Recognising the helical surface of a Bacteroidota glyoxalase

A surface built from helices poses a mixed chemical problem. On this glyoxalase from Bacteroidota, aromatic and aliphatic side chains lie among amides and charges, so an antibody Fv must cover the nonpolar patches without leaving buried polar groups unpaired. The structures described here are models, and all binding effects are predicted from them rather than measured.

Target: MSAQTEKATDSLALIRNYLLDIQKAVNTKQPQKHKVAKLDSLIRLATKQQAVFERNLSPVLKNKREVVAMESSLNFILQSMVLYKTGIKNSQSRSAHAETLYLNKNISILANKITYYCKTAK

Starting Fv: VH: EVQLVQSGAEVKEPGSSVKVSCKASGGTFSKSVISWVRQAPGQGLEWMGVIFLLFGIANYAQKFQGRVTITADESTTTVYMELSSLRSDDTALYYCARGEGPGDDFFFPPTYFDPWGQGTLVTVSS VL: AIRMTQSPSSLSASVGDRVTITCRASQSIFRLLNWYQQKPGKAPKVLIYGAYLVPSGVPSRFSGSGSGTDFTLTISRLQPEDFATYYCQQTFLLEYSFGGGTKVEIK

Predicted structure:
Amino acid sequence: MSAQTEKATDSLALIRNYLLDIQKAVNTKQPQKHKVAKLDSLIRLATKQQAVFERNLSPVLKNKREVVAMESSLNFILQSMVLYKTGIKNSQSRSAHAETLYLNKNISILANKITYYCKTAK
Amino acid sequence: EVQLVQSGAEVKEPGSSVKVSCKASGGTFSKSVISWVRQAPGQGLEWMGVIFLLFGIANYAQKFQGRVTITADESTTTVYMELSSLRSDDTALYYCARGEGPGDDFFFPPTYFDPWGQGTLVTVSS
Amino acid sequence: AIRMTQSPSSLSASVGDRVTITCRASQSIFRLLNWYQQKPGKAPKVLIYGAYLVPSGVPSRFSGSGSGTDFTLTISRLQPEDFATYYCQQTFLLEYSFGGGTKVEIK
Repeated sequence: MSAQTEKATDSLALIRNYLLDIQKAVNTKQPQKHKVAKLDSLIRLATKQQAVFERNLSPVLKNKREVVAMESSLNFILQSMVLYKTGIKNSQSRSAHAETLYLNKNISILANKITYYCKTAK
Repeated sequence: EVQLVQSGAEVKEPGSSVKVSCKASGGTFSKSVISWVRQAPGQGLEWMGVIFLLFGIANYAQKFQGRVTITADESTTTVYMELSSLRSDDTALYYCARGEGPGDDFFFPPTYFDPWGQGTLVTVSS
Repeated sequence: AIRMTQSPSSLSASVGDRVTITCRASQSIFRLLNWYQQKPGKAPKVLIYGAYLVPSGVPSRFSGSGSGTDFTLTISRLQPEDFATYYCQQTFLLEYSFGGGTKVEIK
């Protein structure tokens, strides 16, 4: 396994961990201010690793539909954190519950795709 | 096959509001992602906003924040775009477009938009 | 918001020519960029997604390249039906902004 491929796989593994921590933060009872601060930190960390993944993506893999889907899903989850924070602030209780379920589903799907990708990239 | 059919052309006075409808047929409406895009005469495409129907979450271009509202009615499978405080430079062809994802098992955001509605001409008299 | 700058704004070319259109993003969008074709009186139609990927039914003469901030759409052998305006669109942010368009006229 090349050093470039190892860096790409390592960055995805970190992203998966940050996404699972986001999922935990979303589902955990805690003051809204602390939840928002935790999510902001995790979003920044995931974004940094997304850049590492992109820089280390091989020419063979960069055109794969699965890779584009993963990048698109990650961006959606990160940008949806802004919408989630706005929903909490605006006290949209039913909407906030639906947003949480939607985010959980998207995080779980992406985490599974990353796991599969990391296993098959070796 | 998914089809998007929009309401007919409208002529509006400055300062009024317009509400354009976009009726979806085919596909699964409740999971749809619908964008609104306008095109002034002789101009390019301008993205206005999106609604993620599964949870009713909308996001708008900063330029239109406070003037645009995108809503949906699941019982009629129709999405609406309302633009208020109309000005003459709001004269444009308004499109709705449905997001397309990478696969059948995903609740992923759209990778691109296809299909598009036929467009609704809104003319704001000067 | 991400500003998308297309160039040129218009061009004239002959059937058979190789045509290149560029799109520049105001910040990195990785490869999350689409290209659309719009013919007069019609709604836009997707040609390229993810900077490189071609949906089913799109002719092989259309290709995309680029990543980060600089992207290119290439038509390898221009056909009469390719007379249209082309738009790039970023999908990195949930503000799905478009470039200003490039009108391709057949000379």

Numbering runs sequentially along each chain. Binder residues are marked VH or VL, and all others belong to the target. Each variant is built on, and compared with, the best design so far, called the incumbent.

The first variant has phenylalanine in place of VH Leu54, leucine in place of VH Phe106, tyrosine in place of VH Phe107 and asparagine in place of VL Arg31. The original VH residues cover the helix from Tyr102 to Ile109, while the arginine pairs with Glu54 and Glu71. The binder's predicted hold on the target is much weaker. Both salt bridges vanish, as neutral asparagine cannot supply them, and the VH replacements make little contact. Either loss could be responsible.

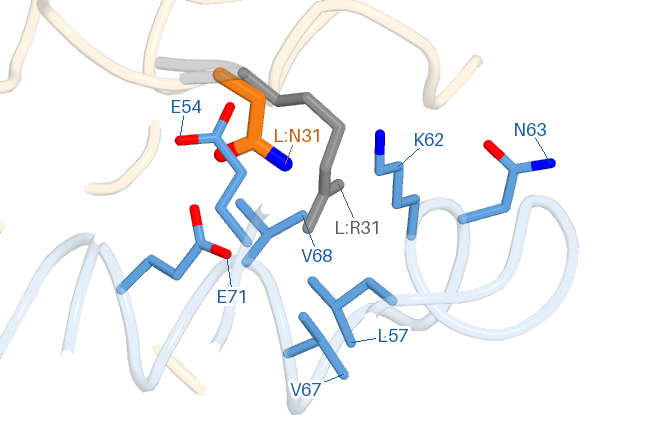
Asparagine in place of VL Arg31 near Glu54 and Glu71, with the old side chain gray, the new one orange and target residues blue. Throughout, dashed lines are the polar contacts of just the one model drawn; the description keeps to bonds found in a majority of the models.

Next come tyrosines in place of VH Leu54 and VH Phe55, which lie against Tyr102, and valine in place of VH Asn59, which meets Leu83. With these, the binder likely ranks below the incumbent. VH Tyr55 hydrogen bonds to the Tyr102 backbone but gives up its predecessor's contacts with Ala98 and Glu99, and the other two loosen. The bond apparently does not repay the lost packing.

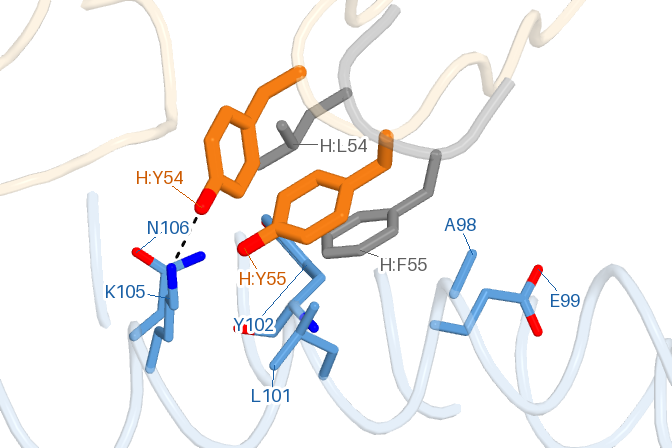
Tyrosines in place of VH Leu54 and VH Phe55, near Ala98, Glu99 and Tyr102.

Another variant puts glutamate in place of VH Asp105, which grazes Ile109, and leucine in place of VL Phe92, which rests on Asn75. In terms of predicted binding, this is a long step backward. The complex cannot be modelled reliably, so contacts offer no explanation.

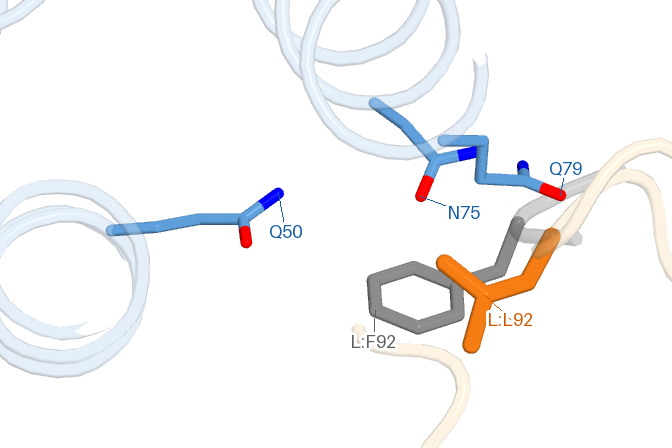
Leucine in place of VL Phe92, near Gln50, Asn75 and Gln79.

Isoleucine in place of VH Phe55 is combined with arginine in place of VH Gly103, phenylalanine in place of VL Tyr49 and tryptophan in place of VL Phe92. The glycine has no lasting partner, while the old rings meet Tyr102, Val68 and Asn75, respectively. The predicted verdict is much worsened binding. The tryptophan adds contact with Gln50, but VL Phe49 leaves Val68 and VH Ile55 disengages, perhaps lacking the ring's reach.

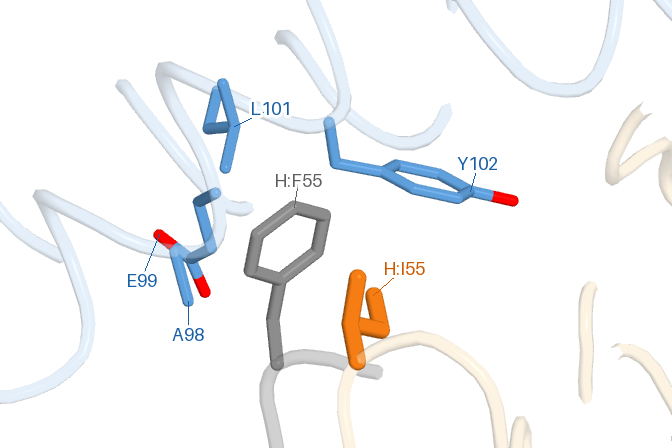
Isoleucine in place of VH Phe55, near Ala98, Glu99 and Tyr102.

Histidines in place of VL Phe30 and VL Leu32 alter the residues covering Gln50, Ala51, Glu54 and Asn75. They come with threonine in place of VH Phe108, which has no lasting partner. The modelled hold is far weaker. No dependable complex emerges, so the cost of making all three more polar is only a possible cause.

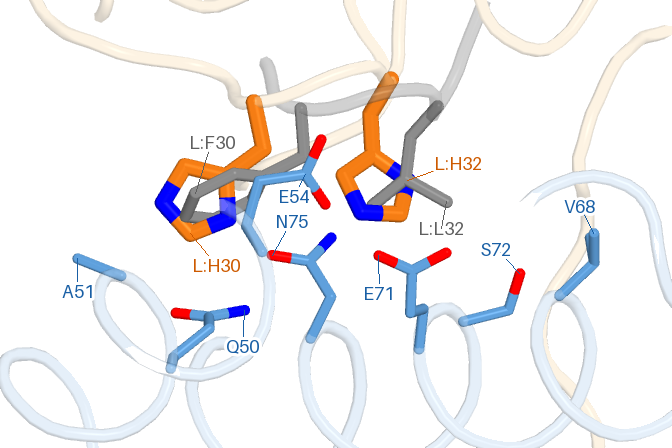
Histidines in place of VL Phe30 and VL Leu32, near Ala51, Glu54 and Asn75.

Serine in place of VH Phe52 removes a ring lying against Phe76, and tyrosine in place of VL Arg31 removes the charge facing Glu54 and Glu71. This binder likely ranks far below the incumbent. Its placement is uncertain, and the two losses cannot be weighed separately.

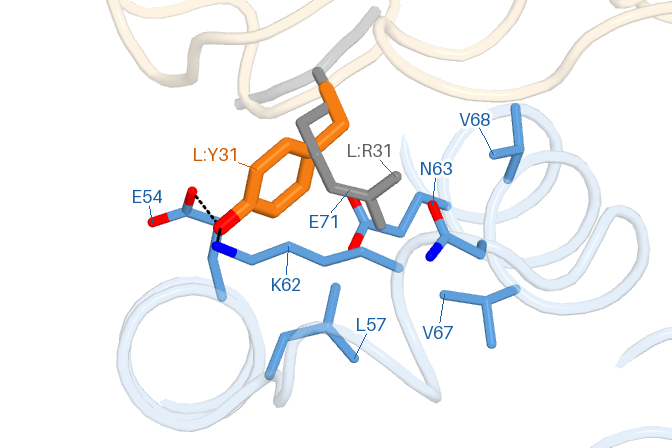
Tyrosine in place of VL Arg31, near Glu54, Lys62 and Glu71.

Within CDR-H3, one variant has arginine in place of VH Glu100, which makes no consistent contact, and asparagine in place of VH Pro109, which sits on Ser73 and Phe76. For predicted binding, this is an improvement, and it becomes the incumbent. The binder shifts, the asparagine hydrogen bonds to Arg65 and, through its backbone, to Ser72, and the arginine brushes Phe76. VH Phe52 and VH Phe55 now reach Leu83. Releasing the proline's constraint may let the loop settle differently, though neither mutation is tested alone.

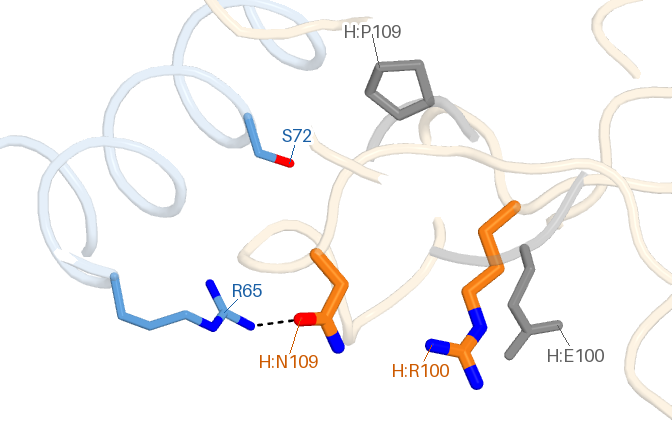
Asparagine in place of VH Pro109 and arginine in place of VH Glu100, with Arg65 and Ser72 and the old binder overlaid on the new pose.

Tyrosine in place of VH Phe107, now contacting Ser73, Phe76, Asn106 and Ile109, accompanies isoleucine in place of VH Thr111, at the edge of Phe76. By prediction, binding is worsened. The tyrosine loses Phe76 and Asn106, and the isoleucine finds no partner. The added hydroxyl may hinder the ring's burial.

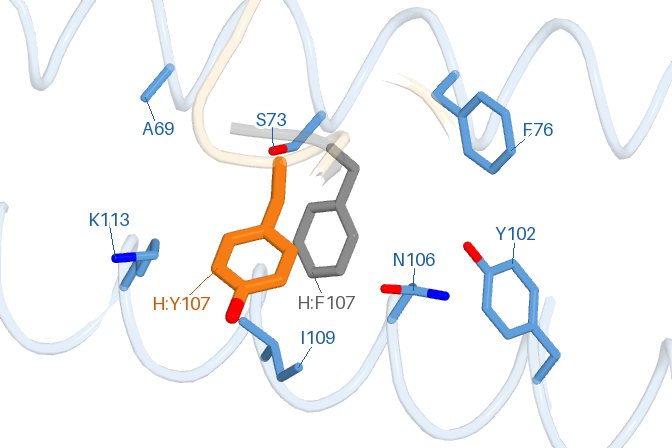
Tyrosine in place of VH Phe107, near Ser73, Phe76 and Ile109.

Valine in place of VH Phe52 and tyrosine in place of VH Phe108 change residues touching Leu83 and Ile109, respectively. Joining them are tyrosine in place of VL Phe92, beside Asn75, and glutamate in place of VL Tyr96, which hydrogen bonds to Gln79. The expected hold is weaker. The binder moves, and although the valine finds Tyr102 and VL Tyr92 engages Asn75, the Gln79 bond and the packing around Leu83 and Ile109 diminish, probably outweighing those gains.

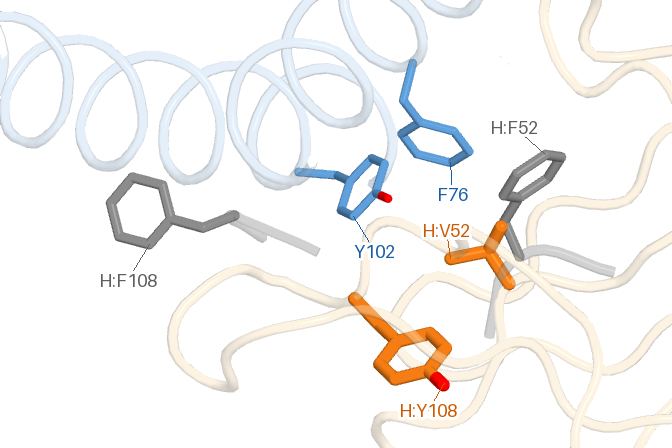
Tyrosine in place of VH Phe108 and valine in place of VH Phe52, with Phe76 and Tyr102 and the old binder overlaid on the new pose.

A further variant carries tyrosine in place of VH Phe52, on Leu83; tryptophan in place of VH Pro102, against Phe76, Gln79 and Tyr102; arginine in place of VL Tyr52, bonded to the backbone from Asn63 to Arg65; and tryptophan in place of VL Tyr96, bonded to Gln79. It likely ranks far below the incumbent. VH Tyr52 retains Leu83, but the arginine keeps only Asn63, VH Trp102 only Phe76, and the Gln79 bond disappears. Bulky indoles may fit these positions poorly.

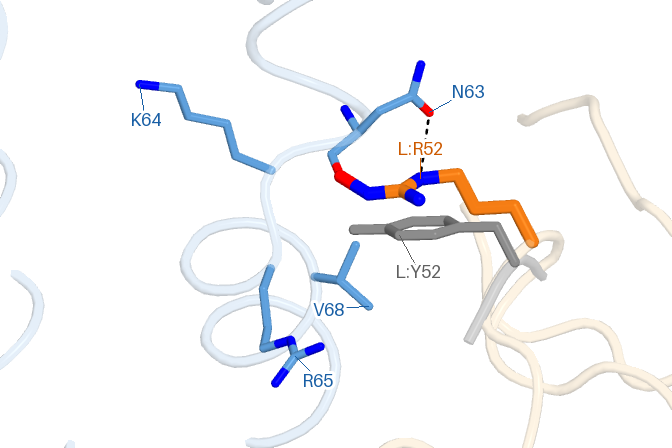
Arginine in place of VL Tyr52, near Asn63, Lys64 and Arg65.

Serine in place of VH Phe108, which covers Ala69, Ile109 and Lys113, is paired with asparagine in place of VL Arg31, the partner of Glu54 and Glu71. In predicted binding, this is a step backward. The serine is too small to cover that patch, and the asparagine offers a hydrogen bond to Glu71 instead of the salt bridges, plausibly a poor exchange.

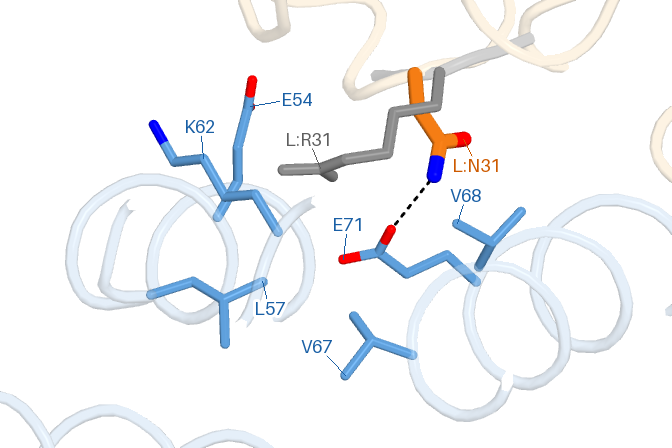
Asparagine in place of VL Arg31, near Glu54, Val68 and Glu71.

Arginine in place of VH Gly103, whose backbone bonds to Tyr102, comes with methionine in place of VL Leu32, on Asn75, and tyrosine in place of VL Leu94, against Gln79, Val82 and Leu83. The computed verdict is greatly worsened binding. Methionine preserves its contact, but the backbone bond goes and the tyrosine keeps only Val82. The loop may need glycine's flexibility, or the ring may sit badly.

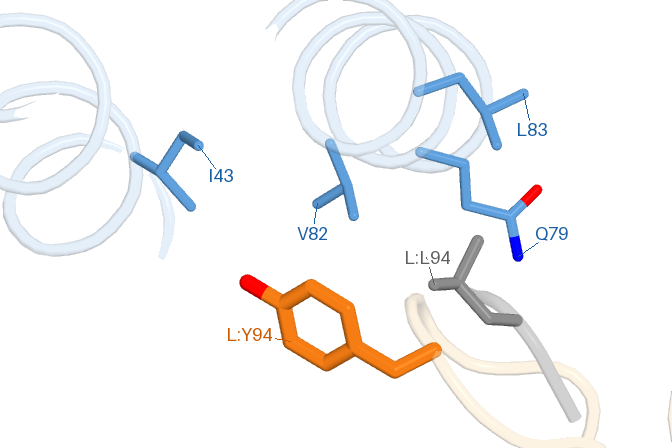
Tyrosine in place of VL Leu94, near Gln79, Val82 and Leu83.

Serine in place of VH Gly103 and aspartate in place of VH Asn109 alter residues bonded to Tyr102, Arg65 and Ser72, while proline in place of VL Gly50 alters one skirting Val68. The predicted hold is much weaker. The proline stays peripheral, those hydrogen bonds are lost, and the aspartate forms no salt bridge with Arg65. Loosened neighbouring contacts suggest a disturbed CDR-H3.

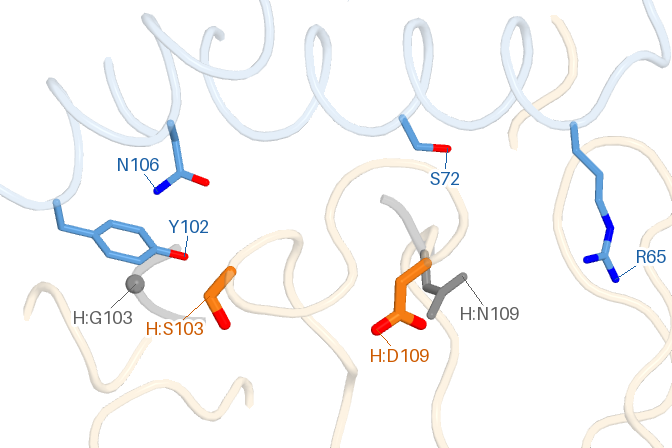
Aspartate in place of VH Asn109 and serine in place of VH Gly103, with Arg65, Ser72 and Tyr102.

Next, arginine in place of VH Ile57, on Leu83 and Thr86, joins valine in place of VL Tyr52, bonded to the Asn63 loop, and tyrosine in place of VL Phe92, beside Asn75. This binder likely ranks above the incumbent, and succeeds it. The arginine keeps Leu83, hydrogen bonds to Gln92 and forms a salt bridge with Glu99, as suits a long nonpolar stem with a charged tip. VL Tyr92 bonds to Gln50, while the valine touches Lys64 without the old bonds. The new polar pairings may jointly explain the gain.

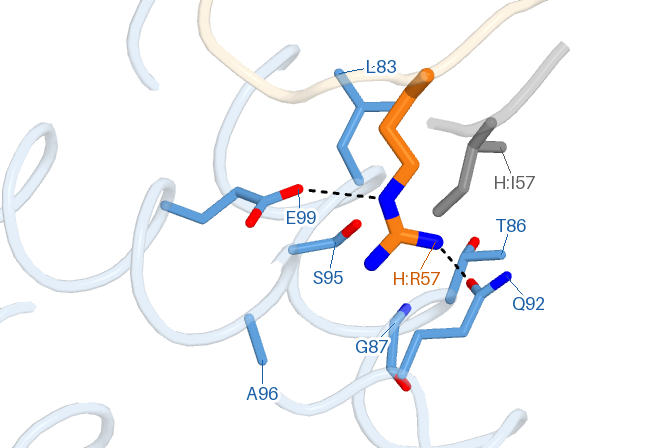
Arginine in place of VH Ile57, near Leu83, Gln92 and Glu99.

Arginine in place of VH Phe55, which spans Ser80, Leu83, Ala98, Glu99 and Tyr102, accompanies tryptophan in place of VH Phe106, on Lys113. Aspartate in place of VH Gly103 and serine in place of VH Thr111 change residues with little contact. In terms of expected binding, this is a step backward. The arginine pairs with Glu99 and bonds to Gln79 and Ser80, and the tryptophan adds Ser73, yet VH Pro102 loses Phe76 and Tyr102. Burying a charge close to VH Arg57 may cost more than the bonds return.

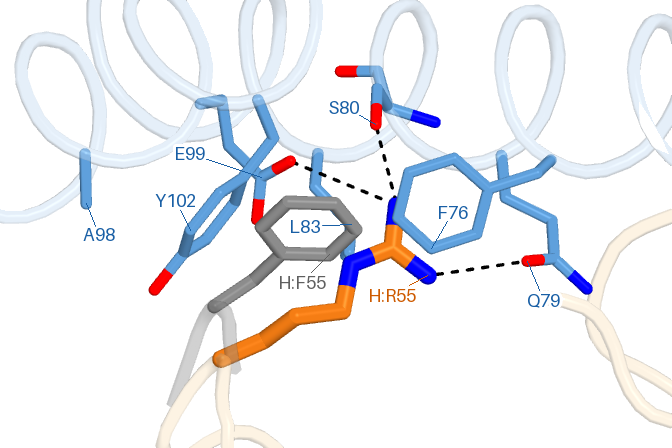
Arginine in place of VH Phe55, near Gln79, Ser80, Glu99 and Tyr102.

Isoleucines in place of VH Phe52, VH Leu54 and VH Pro102 change residues that together cover Phe76, Gln79, Leu83 and Tyr102. With them comes phenylalanine in place of VH Asn109, now only skimming Ser72 and Phe76. Predicted binding is improved, giving a new incumbent. The binder shifts, setting VH Phe109 across Ala69, Ser72, Ser73 and Phe76 and VH Ile102 against Arg65, Val68 and Ala69. VH Ile54 keeps Tyr102, VH Ile52 recedes, and VH Asp105 pairs with Lys113. Small alanine and serine side chains leave room on this helix, which the new hydrophobes probably fill.

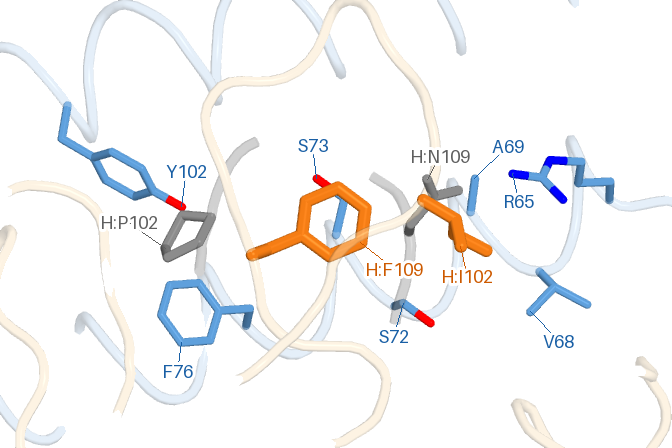
Isoleucine in place of VH Pro102 and phenylalanine in place of VH Asn109, near Val68, Ala69 and Phe76, with the old binder overlaid on the new pose.

Alanine in place of VH Gly103, beside Ala69, comes with tyrosine in place of VH Phe106, on Ser73, Ile109, Leu110 and Lys113; arginine in place of VL Thr91, whose backbone bonds to Asn75; and tryptophan in place of VL Leu94, on Phe76, Gln79 and Leu83. The predicted hold is weaker. Tryptophan keeps those contacts and bonds to the Gln79 backbone, but the alanine makes none, the Asn75 bond goes and the tyrosine retains only Ile109. Its hydroxyl may suit that largely nonpolar patch poorly.

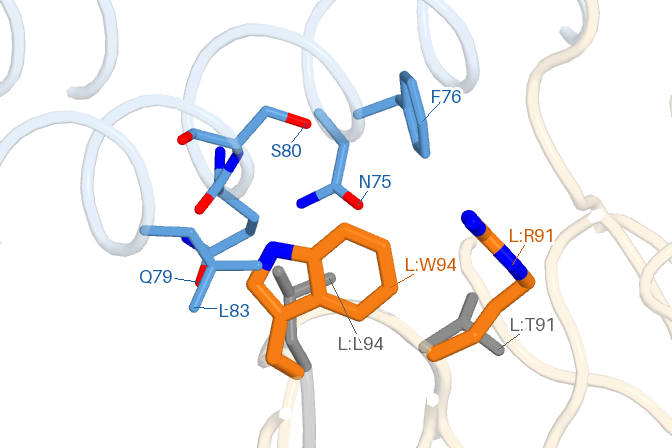
Tryptophan in place of VL Leu94 and arginine in place of VL Thr91, near Asn75, Gln79 and Leu83.

The best design overall is therefore the variant that introduces VH Phe109. It also carries VH Ile52, Ile54, Arg57, Arg100 and Ile102, and VL Val52 and Tyr92. Its interface is modelled with confidence, and it is predicted to bind far better than the starting Fv.

Final Fv: VH: EVQLVQSGAEVKEPGSSVKVSCKASGGTFSKSVISWVRQAPGQGLEWMGVIILIFGRANYAQKFQGRVTITADESTTTVYMELSSLRSDDTALYYCARGRGIGDDFFFFPTYFDPWGQGTLVTVSS VL: AIRMTQSPSSLSASVGDRVTITCRASQSIFRLLNWYQQKPGKAPKVLIYGAVLVPSGVPSRFSGSGSGTDFTLTISRLQPEDFATYYCQQTYLLEYSFGGGTKVEIK

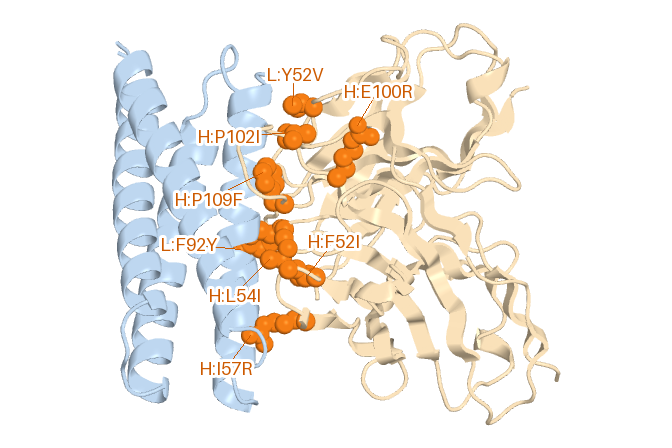
The final complex, with the target pale blue, the binder pale orange and side chains that differ from the start as orange spheres.

Because the mutations come in groups, the lesson for any one position remains an inference. The predictions favor a hydrophobic centre, with phenylalanine at VH 109 and isoleucine at VH 102 along the helix from Arg65 to Phe76, phenylalanines at VH 55, 106 and 107 around Tyr102 and Ile109, and leucine at VL 94 near Leu83. Around this they favor matched charges, with VL Arg31 facing Glu54 and Glu71, VH Arg57 facing Glu99 and VH Asp105 facing Lys113. VL Phe30 covers Ala51, and VL Thr91 and VL Tyr92 bond to Asn75 through their backbones. The predictions disfavor variants that remove the charge at VL 31, replace VH Gly103, or make the central phenylalanines smaller or more polar, even when new hydrogen bonds result.